# Side-chain changes in an antibody Fv against a PPOX class F420-dependent oxidoreductase

The target was a PPOX class F420-dependent oxidoreductase from Actinomycetes.

Target sequence: MAALSASAHELIDGTNFATLATIQPDGQPQLSVVWVTREGDDVLISTLEGRRKHLNVARDPRVTLLIHPLGNAYSYLEIRGTATQSPEGGRELIDALSVKYTGEPYSADKPGDVRVVVRVTPERVVERN

Starting Fv, with each chain numbered sequentially: VH: EVQLLESGGDLIQPGGSLRLSCAASGVSISSYRWSWVRQAPGKGLEWVSIIYVSGSTFYADSVKGRFTISRDNSKNTLYLQMHSLRAEDTAVYYCARYRLEKGFDVWGKGTTVTVSS VL: DIVMTQSPSFLSASVGDRVTITCRASQGIGKLLAWYQQKPGKAPKLLIQAASTLRSGVPSRFSGSGSGTEFTLTISSLQPEDFATYYCQQRLSLPYTFGQGTKVEIK

Predicted starting complex, target first:
Amino acid sequence: MAALSASAHELIDGTNFATLATIQPDGQPQLSVVWVTREGDDVLISTLEGRRKHLNVARDPRVTLLIHPLGNAYSYLEIRGTATQSPEGGRELIDALSVKYTGEPYSADKPGDVRVVVRVTPERVVERN
Amino acid sequence: EVQLLESGGDLIQPGGSLRLSCAASGVSISSYRWSWVRQAPGKGLEWVSIIYVSGSTFYADSVKGRFTISRDNSKNTLYLQMHSLRAEDTAVYYCARYRLEKGFDVWGKGTTVTVSS
Amino acid sequence: DIVMTQSPSFLSASVGDRVTITCRASQGIGKLLAWYQQKPGKAPKLLIQAASTLRSGVPSRFSGSGSGTEFTLTISSLQPEDFATYYCQQRLSLPYTFGQGTKVEIK
Repeated sequence: MAALSASAHELIDGTNFATLATIQPDGQPQLSVVWVTREGDDVLISTLEGRRKHLNVARDPRVTLLIHPLGNAYSYLEIRGTATQSPEGGRELIDALSVKYTGEPYSADKPGDVRVVVRVTPERVVERN
Repeated sequence: EVQLLESGGDLIQPGGSLRLSCAASGVSISSYRWSWVRQAPGKGLEWVSIIYVSGSTFYADSVKGRFTISRDNSKNTLYLQMHSLRAEDTAVYYCARYRLEKGFDVWGKGTTVTVSS
Repeated sequence: DIVMTQSPSFLSASVGDRVTITCRASQGIGKLLAWYQQKPGKAPKLLIQAASTLRSGVPSRFSGSGSGTEFTLTISSLQPEDFATYYCQQRLSLPYTFGQGTKVEIK
């Protein structure tokens, strides 16, 4: 378990987008752009049950996150860690993320969609400033 | 071990102002969601306000426009600034940590606000 | 606002009794419900999260069940230290509303 620095907290707490890498069945990285927030040093990401990242994490919980300031790709944070997934709090999380990034609760989900909390515990942290 | 200690409760007249503090130890205040929850004498619990890690704030309708939740990360302290106090604001005020998937998992001891002429 | 209604508001029971407290939400909240215990003069204490998951250190005589709009807290064998007021709370949406409380007295 690796601690996050104050500058890492600032990157995650701001409205920067993160890139999430998950592991495909054949070992190829699968990337997606995600909203992030945190609880302590755990990084929280929302997904839907059944999406590729959800299925990949269910099979192999190793993930990597890359975050950099909007408009500055030369300063970045890489977090390698393991993820847990739970539907508990999934609606609350996606609404909180939506308010953070857009100012409004999230409205695009359809009936039957199940929101899943992806909780990433950092194990290795690399910062480039 | 996470500990929360509220202070700043007092006897005050209607229309007055008061600032409550919640000092945190064993945890960084900036890393979690924090809430004020109050309890009027002989009554149940009422959620008052919450601040998210992002800095976003939300309020119960009964206090909106009169109360402001804030934090000072350098002092590791949560605040509730109260203005235009009314008799119905009389309560014990708790600060509490909110955890996704859990709820209010850590509470302070409370501080008493009495609004009376 | 989601209204949380507890039943009964007050109950008196003997040590060893099975005690059941119910909580009803004015709309479906899934399993996004917590139970708290509050002893006189003390802050509330989280007992149960997600309707049925006991917090670490909570005695196994406590249990929770339900989903949607109806939930129960059960104490299988009431002990003297269980004299308290119990609150349910929904966590689906702000404002996070509490039930009015159930005061449990031991005869």

All structures and binding effects described here came from computation rather than measurement.

## Heavy Arg99Glu

Heavy Arg99Glu, in CDR-H3, was computed to be strongly unfavorable relative to the starting design. The arginine had formed a salt bridge with target Glu39, despite lying near target Arg119. The variant could not be docked reliably, perhaps because that charge pairing had become a repulsion.

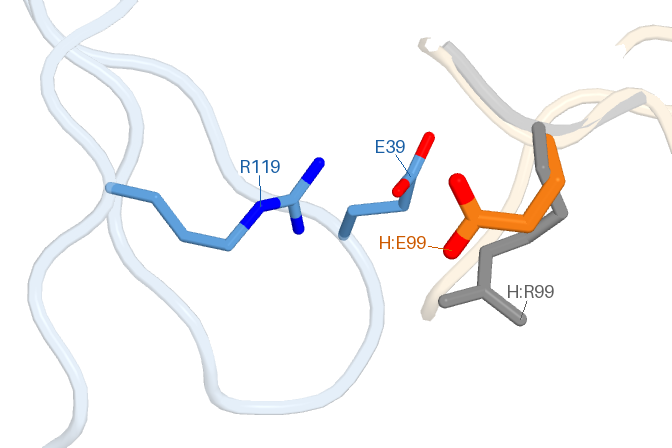
Heavy Arg99Glu laid onto the earlier pose near target Glu39 and Arg119, with the old side chain gray, the new one orange and target residues blue. In every panel, a dashed line is a polar contact in that particular model; only those that persist from model to model count as bonds in the text.

## Heavy Val53Lys

The CDR-H2 variant heavy Val53Lys ranked far lower. Valine had rested against Arg38 on a target strand, whereas lysine gave no dependable model of the complex. A long, positive side chain may have been poorly suited to a place beside arginine.

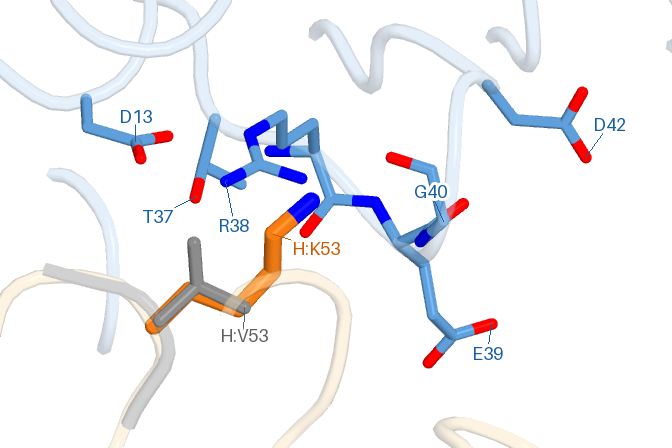
Heavy Val53Lys laid onto the earlier pose near target Asp13, Thr37 and Arg38.

## Heavy Ser31His

Heavy Ser31His, in CDR-H1, also ranked much lower. Serine had hydrogen-bonded to target Arg38 and lain against target Gly40, the two backbones sharing a hydrogen bond. Placement of the variant was uncertain, but so close an approach plausibly left little room for a ring.

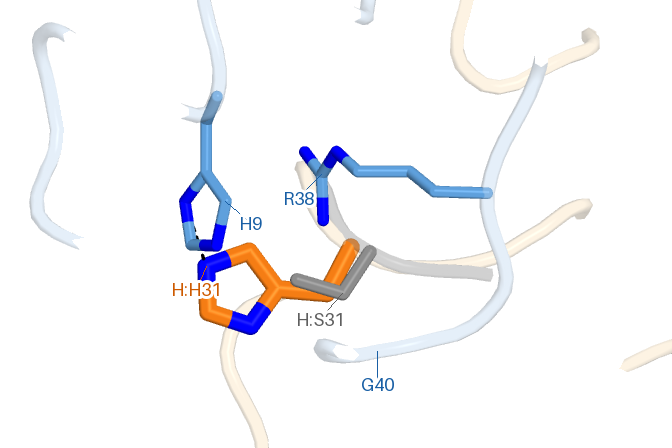
Heavy Ser31His with target His9, Arg38 and Gly40.

## Heavy Arg33Phe

Heavy Arg33Phe, in CDR-H1, was computed to be strongly favorable and became the working design. A salt bridge with target Glu92 gave way to a glancing contact with Ala96 on the same helix. Heavy Ser30 also lost its backbone hydrogen bond to target Arg38, and heavy Leu100 its contact with target Val117. These contacts did not explain the gain, although burying phenylalanine may have cost less than burying a charge.

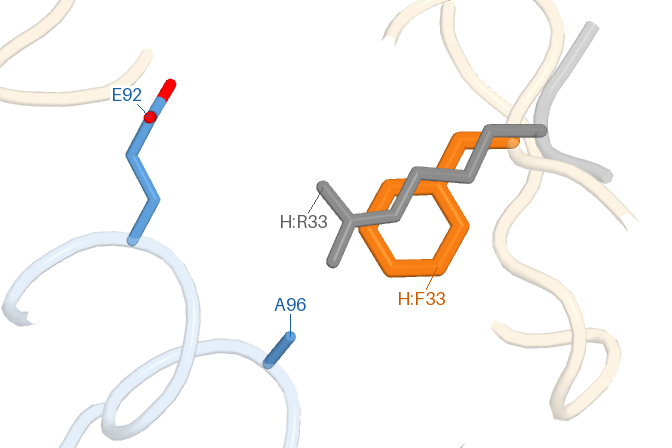
Heavy Arg33Phe with target Glu92 and Ala96.

## Heavy Tyr52Asp and Val53Pro

Together, heavy Tyr52Asp and Val53Pro ranked far below the working design. The original CDR-H2 residues had leaned on target Ala96 and Arg38, respectively, and no trustworthy pose emerged without them. Either the missing aromatic surface or the backbone constraint of proline could have been responsible.

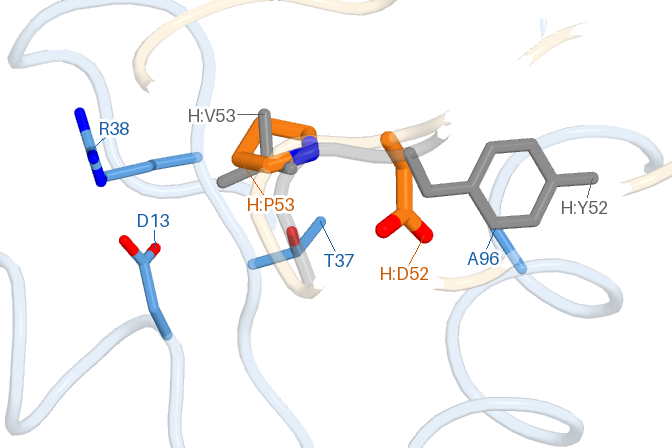
Heavy Tyr52Asp and Val53Pro with target Thr37, Arg38 and Ala96.

## Heavy Arg99Gly

Heavy Arg99Gly was computed to be highly unfavorable, and its orientation on the target was unresolved. Glycine could not pair with target Glu39, but introduced no repulsion either. Taken with the glutamate variant, this suggested that losing the arginine was itself costly.

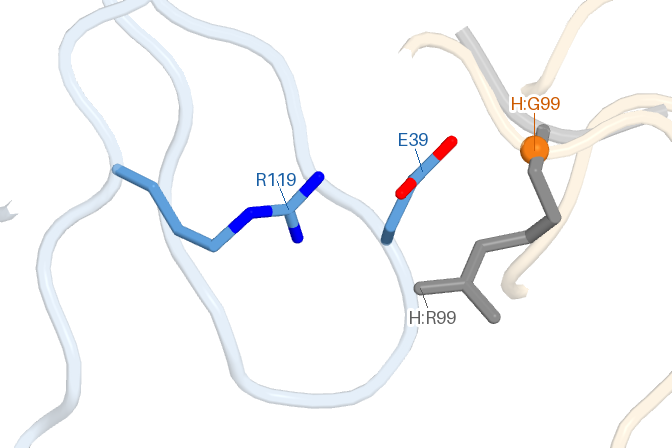
Heavy Arg99Gly with target Glu39 and Arg119.

## Heavy Ser56Met

A much lower rank followed heavy Ser56Met in CDR-H2. Serine had only brushed target Val99 and Lys100, and methionine yielded no reliable complex. Crowding was possible, but such faint contacts offered little explanation.

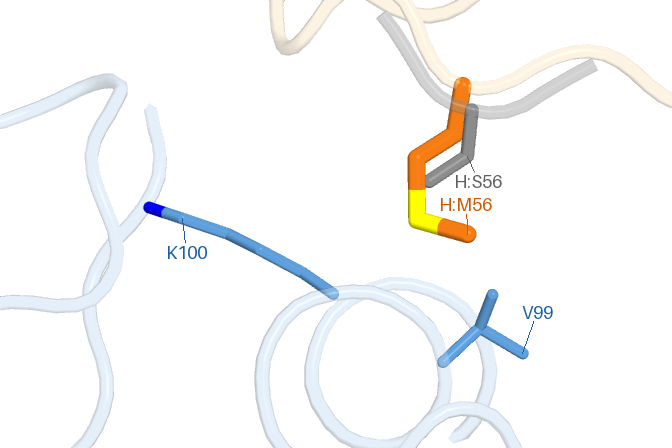
Heavy Ser56Met with target Val99 and Lys100.

## Heavy Tyr98Arg

Heavy Tyr98Arg, in CDR-H3, ranked higher and joined Phe33 in the working design. Tyrosine had touched and hydrogen-bonded to target Glu92; arginine formed a salt bridge with it. Heavy Tyr52 gained packing and a hydrogen bond to the same glutamate, and heavy Ser56 settled against target Val99. The charge pairing lost at heavy position 33 was thus restored, possibly from a better direction.

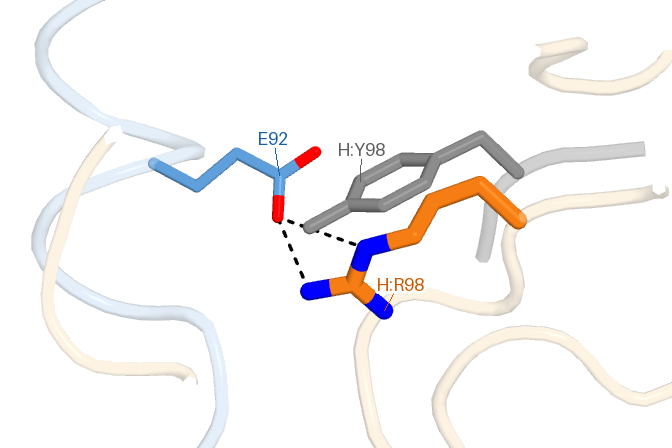
Heavy Tyr98Arg with target Glu92.

## Heavy Leu100Asn

The CDR-H3 change heavy Leu100Asn was computed to be unfavorable. Leucine had nestled among target Gly89, Glu92, Leu93 and Val117. Asparagine gave up this packing, kept the backbone hydrogen bond to target Glu39, and added hydrogen bonds to target Arg119 and the Glu88 backbone. Light Arg91 and Leu94 gained contacts, while heavy Ser56 and Phe58 left target Val99. Polar bonds apparently could not compensate for vacating a partly hydrophobic pocket.

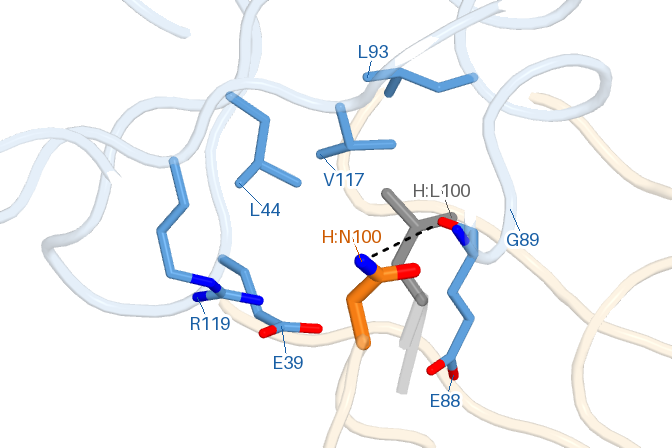
Heavy Leu100Asn with target Glu39, Glu88, Leu93, Val117 and Arg119.

## Heavy Trp34Phe

Heavy Trp34Phe, in CDR-H1, ranked about level with the working design and was not kept. Neither aromatic residue made persistent contact with the target, consistent with the neutral result.

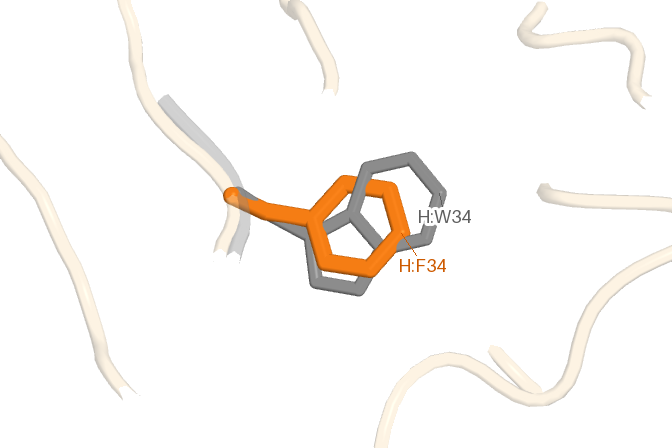
Heavy Trp34Phe, with no target residue close enough to be drawn.

## Heavy Val53Gly

Heavy Val53Gly was computed to be roughly neutral, so valine stayed. Glycine gave up the packing against target Arg38 and made no lasting contact in its place, which suggested that this packing contributed little.

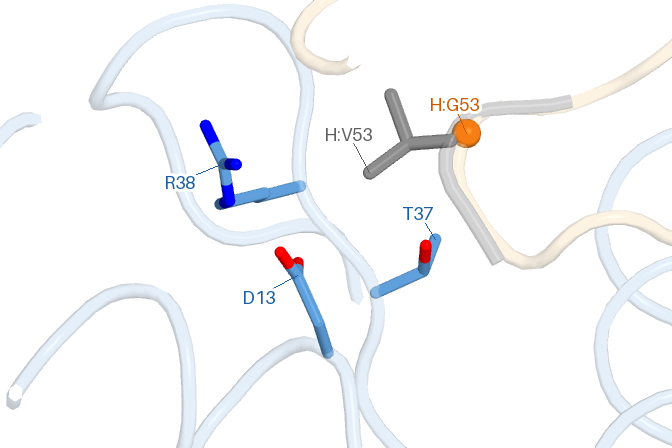
Heavy Val53Gly with target Asp13, Thr37 and Arg38.

## Heavy Val53Arg and light Leu92Tyr

The variant combining heavy Val53Arg with light Leu92Tyr ranked far lower. Arginine formed a salt bridge with target Asp13 and hydrogen bonds to target Thr37 and the Arg38 backbone, but pressed its charge close to that of Arg38. In CDR-L3, leucine had grazed target Arg91, while tyrosine made no consistent contact. Elsewhere, heavy Arg98 gained a salt bridge with target Glu88, and heavy Tyr52 lost its hydrogen bond to target Glu92. The earlier lysine result made repulsion at heavy position 53 a plausible cause, although the light-chain change was never tested alone.

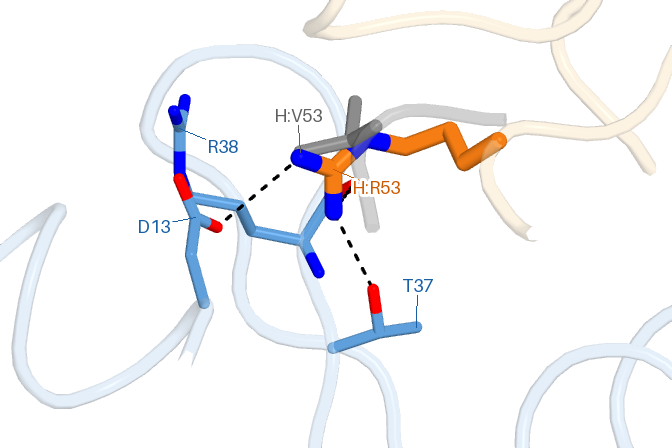
Heavy Val53Arg with target Asp13, Thr37 and Arg38.

## Heavy Ser31Thr

Heavy Ser31Thr ranked lower. Threonine retained the backbone hydrogen bond with target Gly40 but lost the bond to target Arg38, while light Arg91 gained contact with target Glu88. As with histidine, the extra bulk may have fitted poorly.

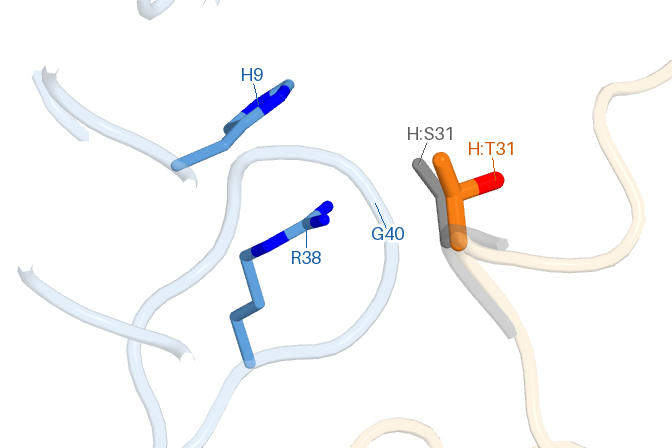
Heavy Ser31Thr with target His9, Arg38 and Gly40.

## Heavy Val53Asn and Lys102Ile

Heavy Val53Asn and Lys102Ile were jointly computed to be favorable, and both entered the working design. In place of valine's packing, asparagine hydrogen-bonded to target Thr37 and the Arg38 backbone, as arginine had, but without a charge. In CDR-H3, where lysine had made no stable contact, the isoleucine backbone bonded to target Glu88.

Heavy Phe33 now packed against target Ala96, while heavy Tyr52 again lost its bond to target Glu92. Heavy Ser31 traded its earlier hydrogen bonds for packing on target Arg38 and a side-chain bond to the Gly40 backbone. The gain could not be assigned to either change alone.

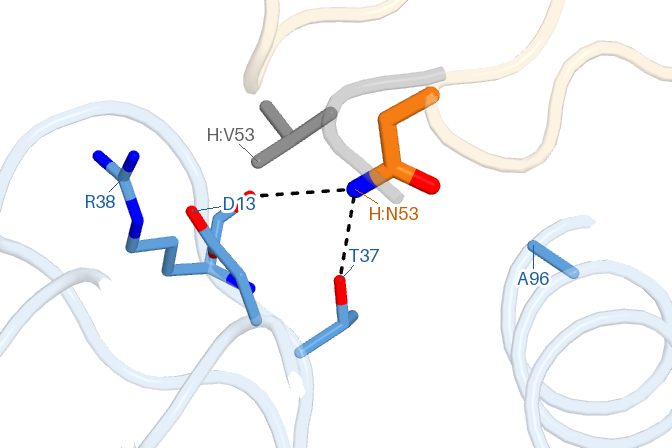
Heavy Val53Asn with target Asp13, Thr37, Arg38 and Ala96.

## Heavy Arg98Tyr

The reversion heavy Arg98Tyr was computed to be strongly unfavorable. Arginine by now formed salt bridges with both target Glu88 and Glu92, and tyrosine left the binding mode uncertain. Since earlier designs had accommodated tyrosine, the interface may have come to depend more on this charge.

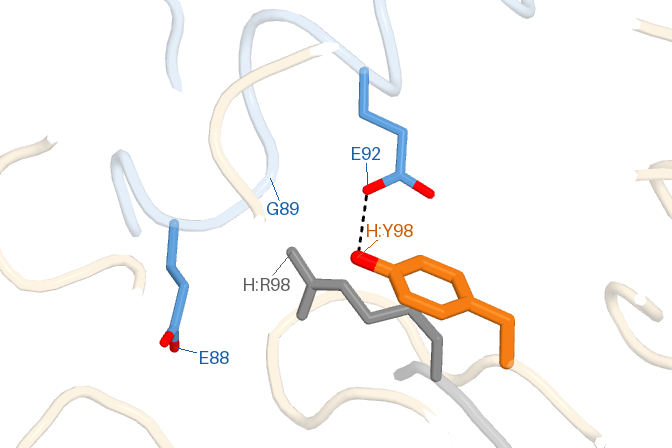
Heavy Arg98Tyr with target Glu88, Gly89 and Glu92.

## Heavy Tyr32Ser

Heavy Tyr32Ser, in CDR-H1, ranked far lower. The ring had covered target Glu39 and Gly40, whereas serine held no contact. Heavy Arg99 also lost its salt bridge with target Glu39, and heavy Glu101 lost hydrogen bonds to target Thr84 and Glu88, though it gained packing on the latter. The tyrosine therefore seemed to help position CDR-H3.

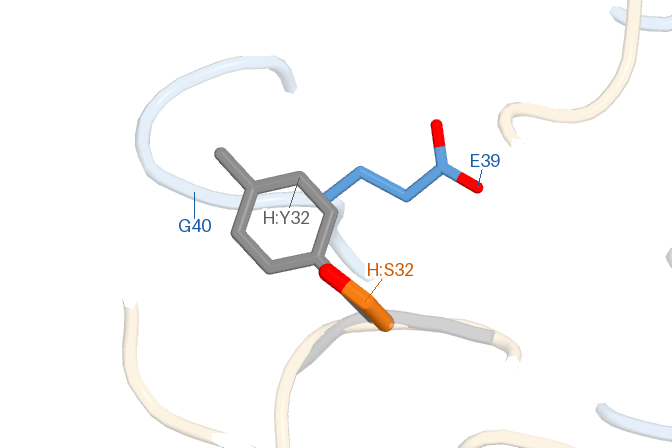
Heavy Tyr32Ser with target Glu39 and Gly40.

## The final design and the target's preferences

The best design carried heavy Arg33Phe, Val53Asn, Tyr98Arg and Lys102Ile. It ranked far higher than the start, and its interface was predicted with confidence.

Final Fv: VH: EVQLLESGGDLIQPGGSLRLSCAASGVSISSYFWSWVRQAPGKGLEWVSIIYNSGSTFYADSVKGRFTISRDNSKNTLYLQMHSLRAEDTAVYYCARRRLEIGFDVWGKGTTVTVSS VL: DIVMTQSPSFLSASVGDRVTITCRASQGIGKLLAWYQQKPGKAPKLLIQAASTLRSGVPSRFSGSGSGTEFTLTISSLQPEDFATYYCQQRLSLPYTFGQGTKVEIK

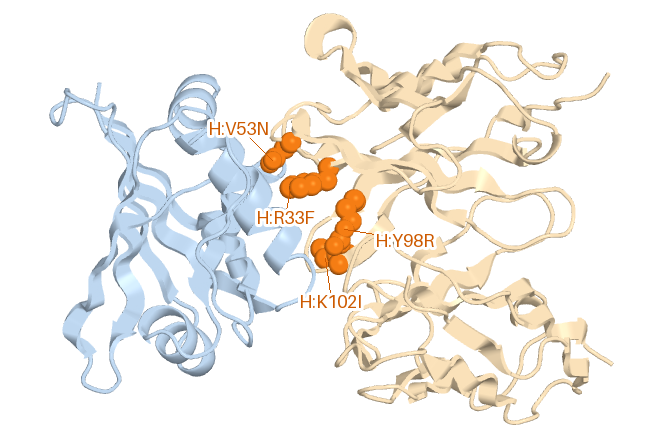
The final complex, with the target pale blue, the binder pale orange and side chains that differ from the start as orange spheres.

The predictions favored an interface centered on CDR-H3, with heavy Arg98 facing target Glu88 and Glu92, heavy Arg99 facing target Glu39 and Asp42, and hydrophobic heavy Leu100 against target Leu93 and Val117. Heavy Glu101 paired with target Arg119, light Arg91 with target Glu88, and light Tyr96 bonded to target Glu92, although these binder positions were never varied.

Around this center, the predictions favored aromatic residues at heavy positions 32 and 33, a small serine at 31, and an uncharged residue at 53, where asparagine accompanied Ile102 in the best design. They disfavored removing either CDR-H3 arginine, making heavy position 100 polar, enlarging heavy Ser31 or Ser56, combining heavy Asp52 with Pro53, and placing a positive charge at heavy position 53 beside target Arg38.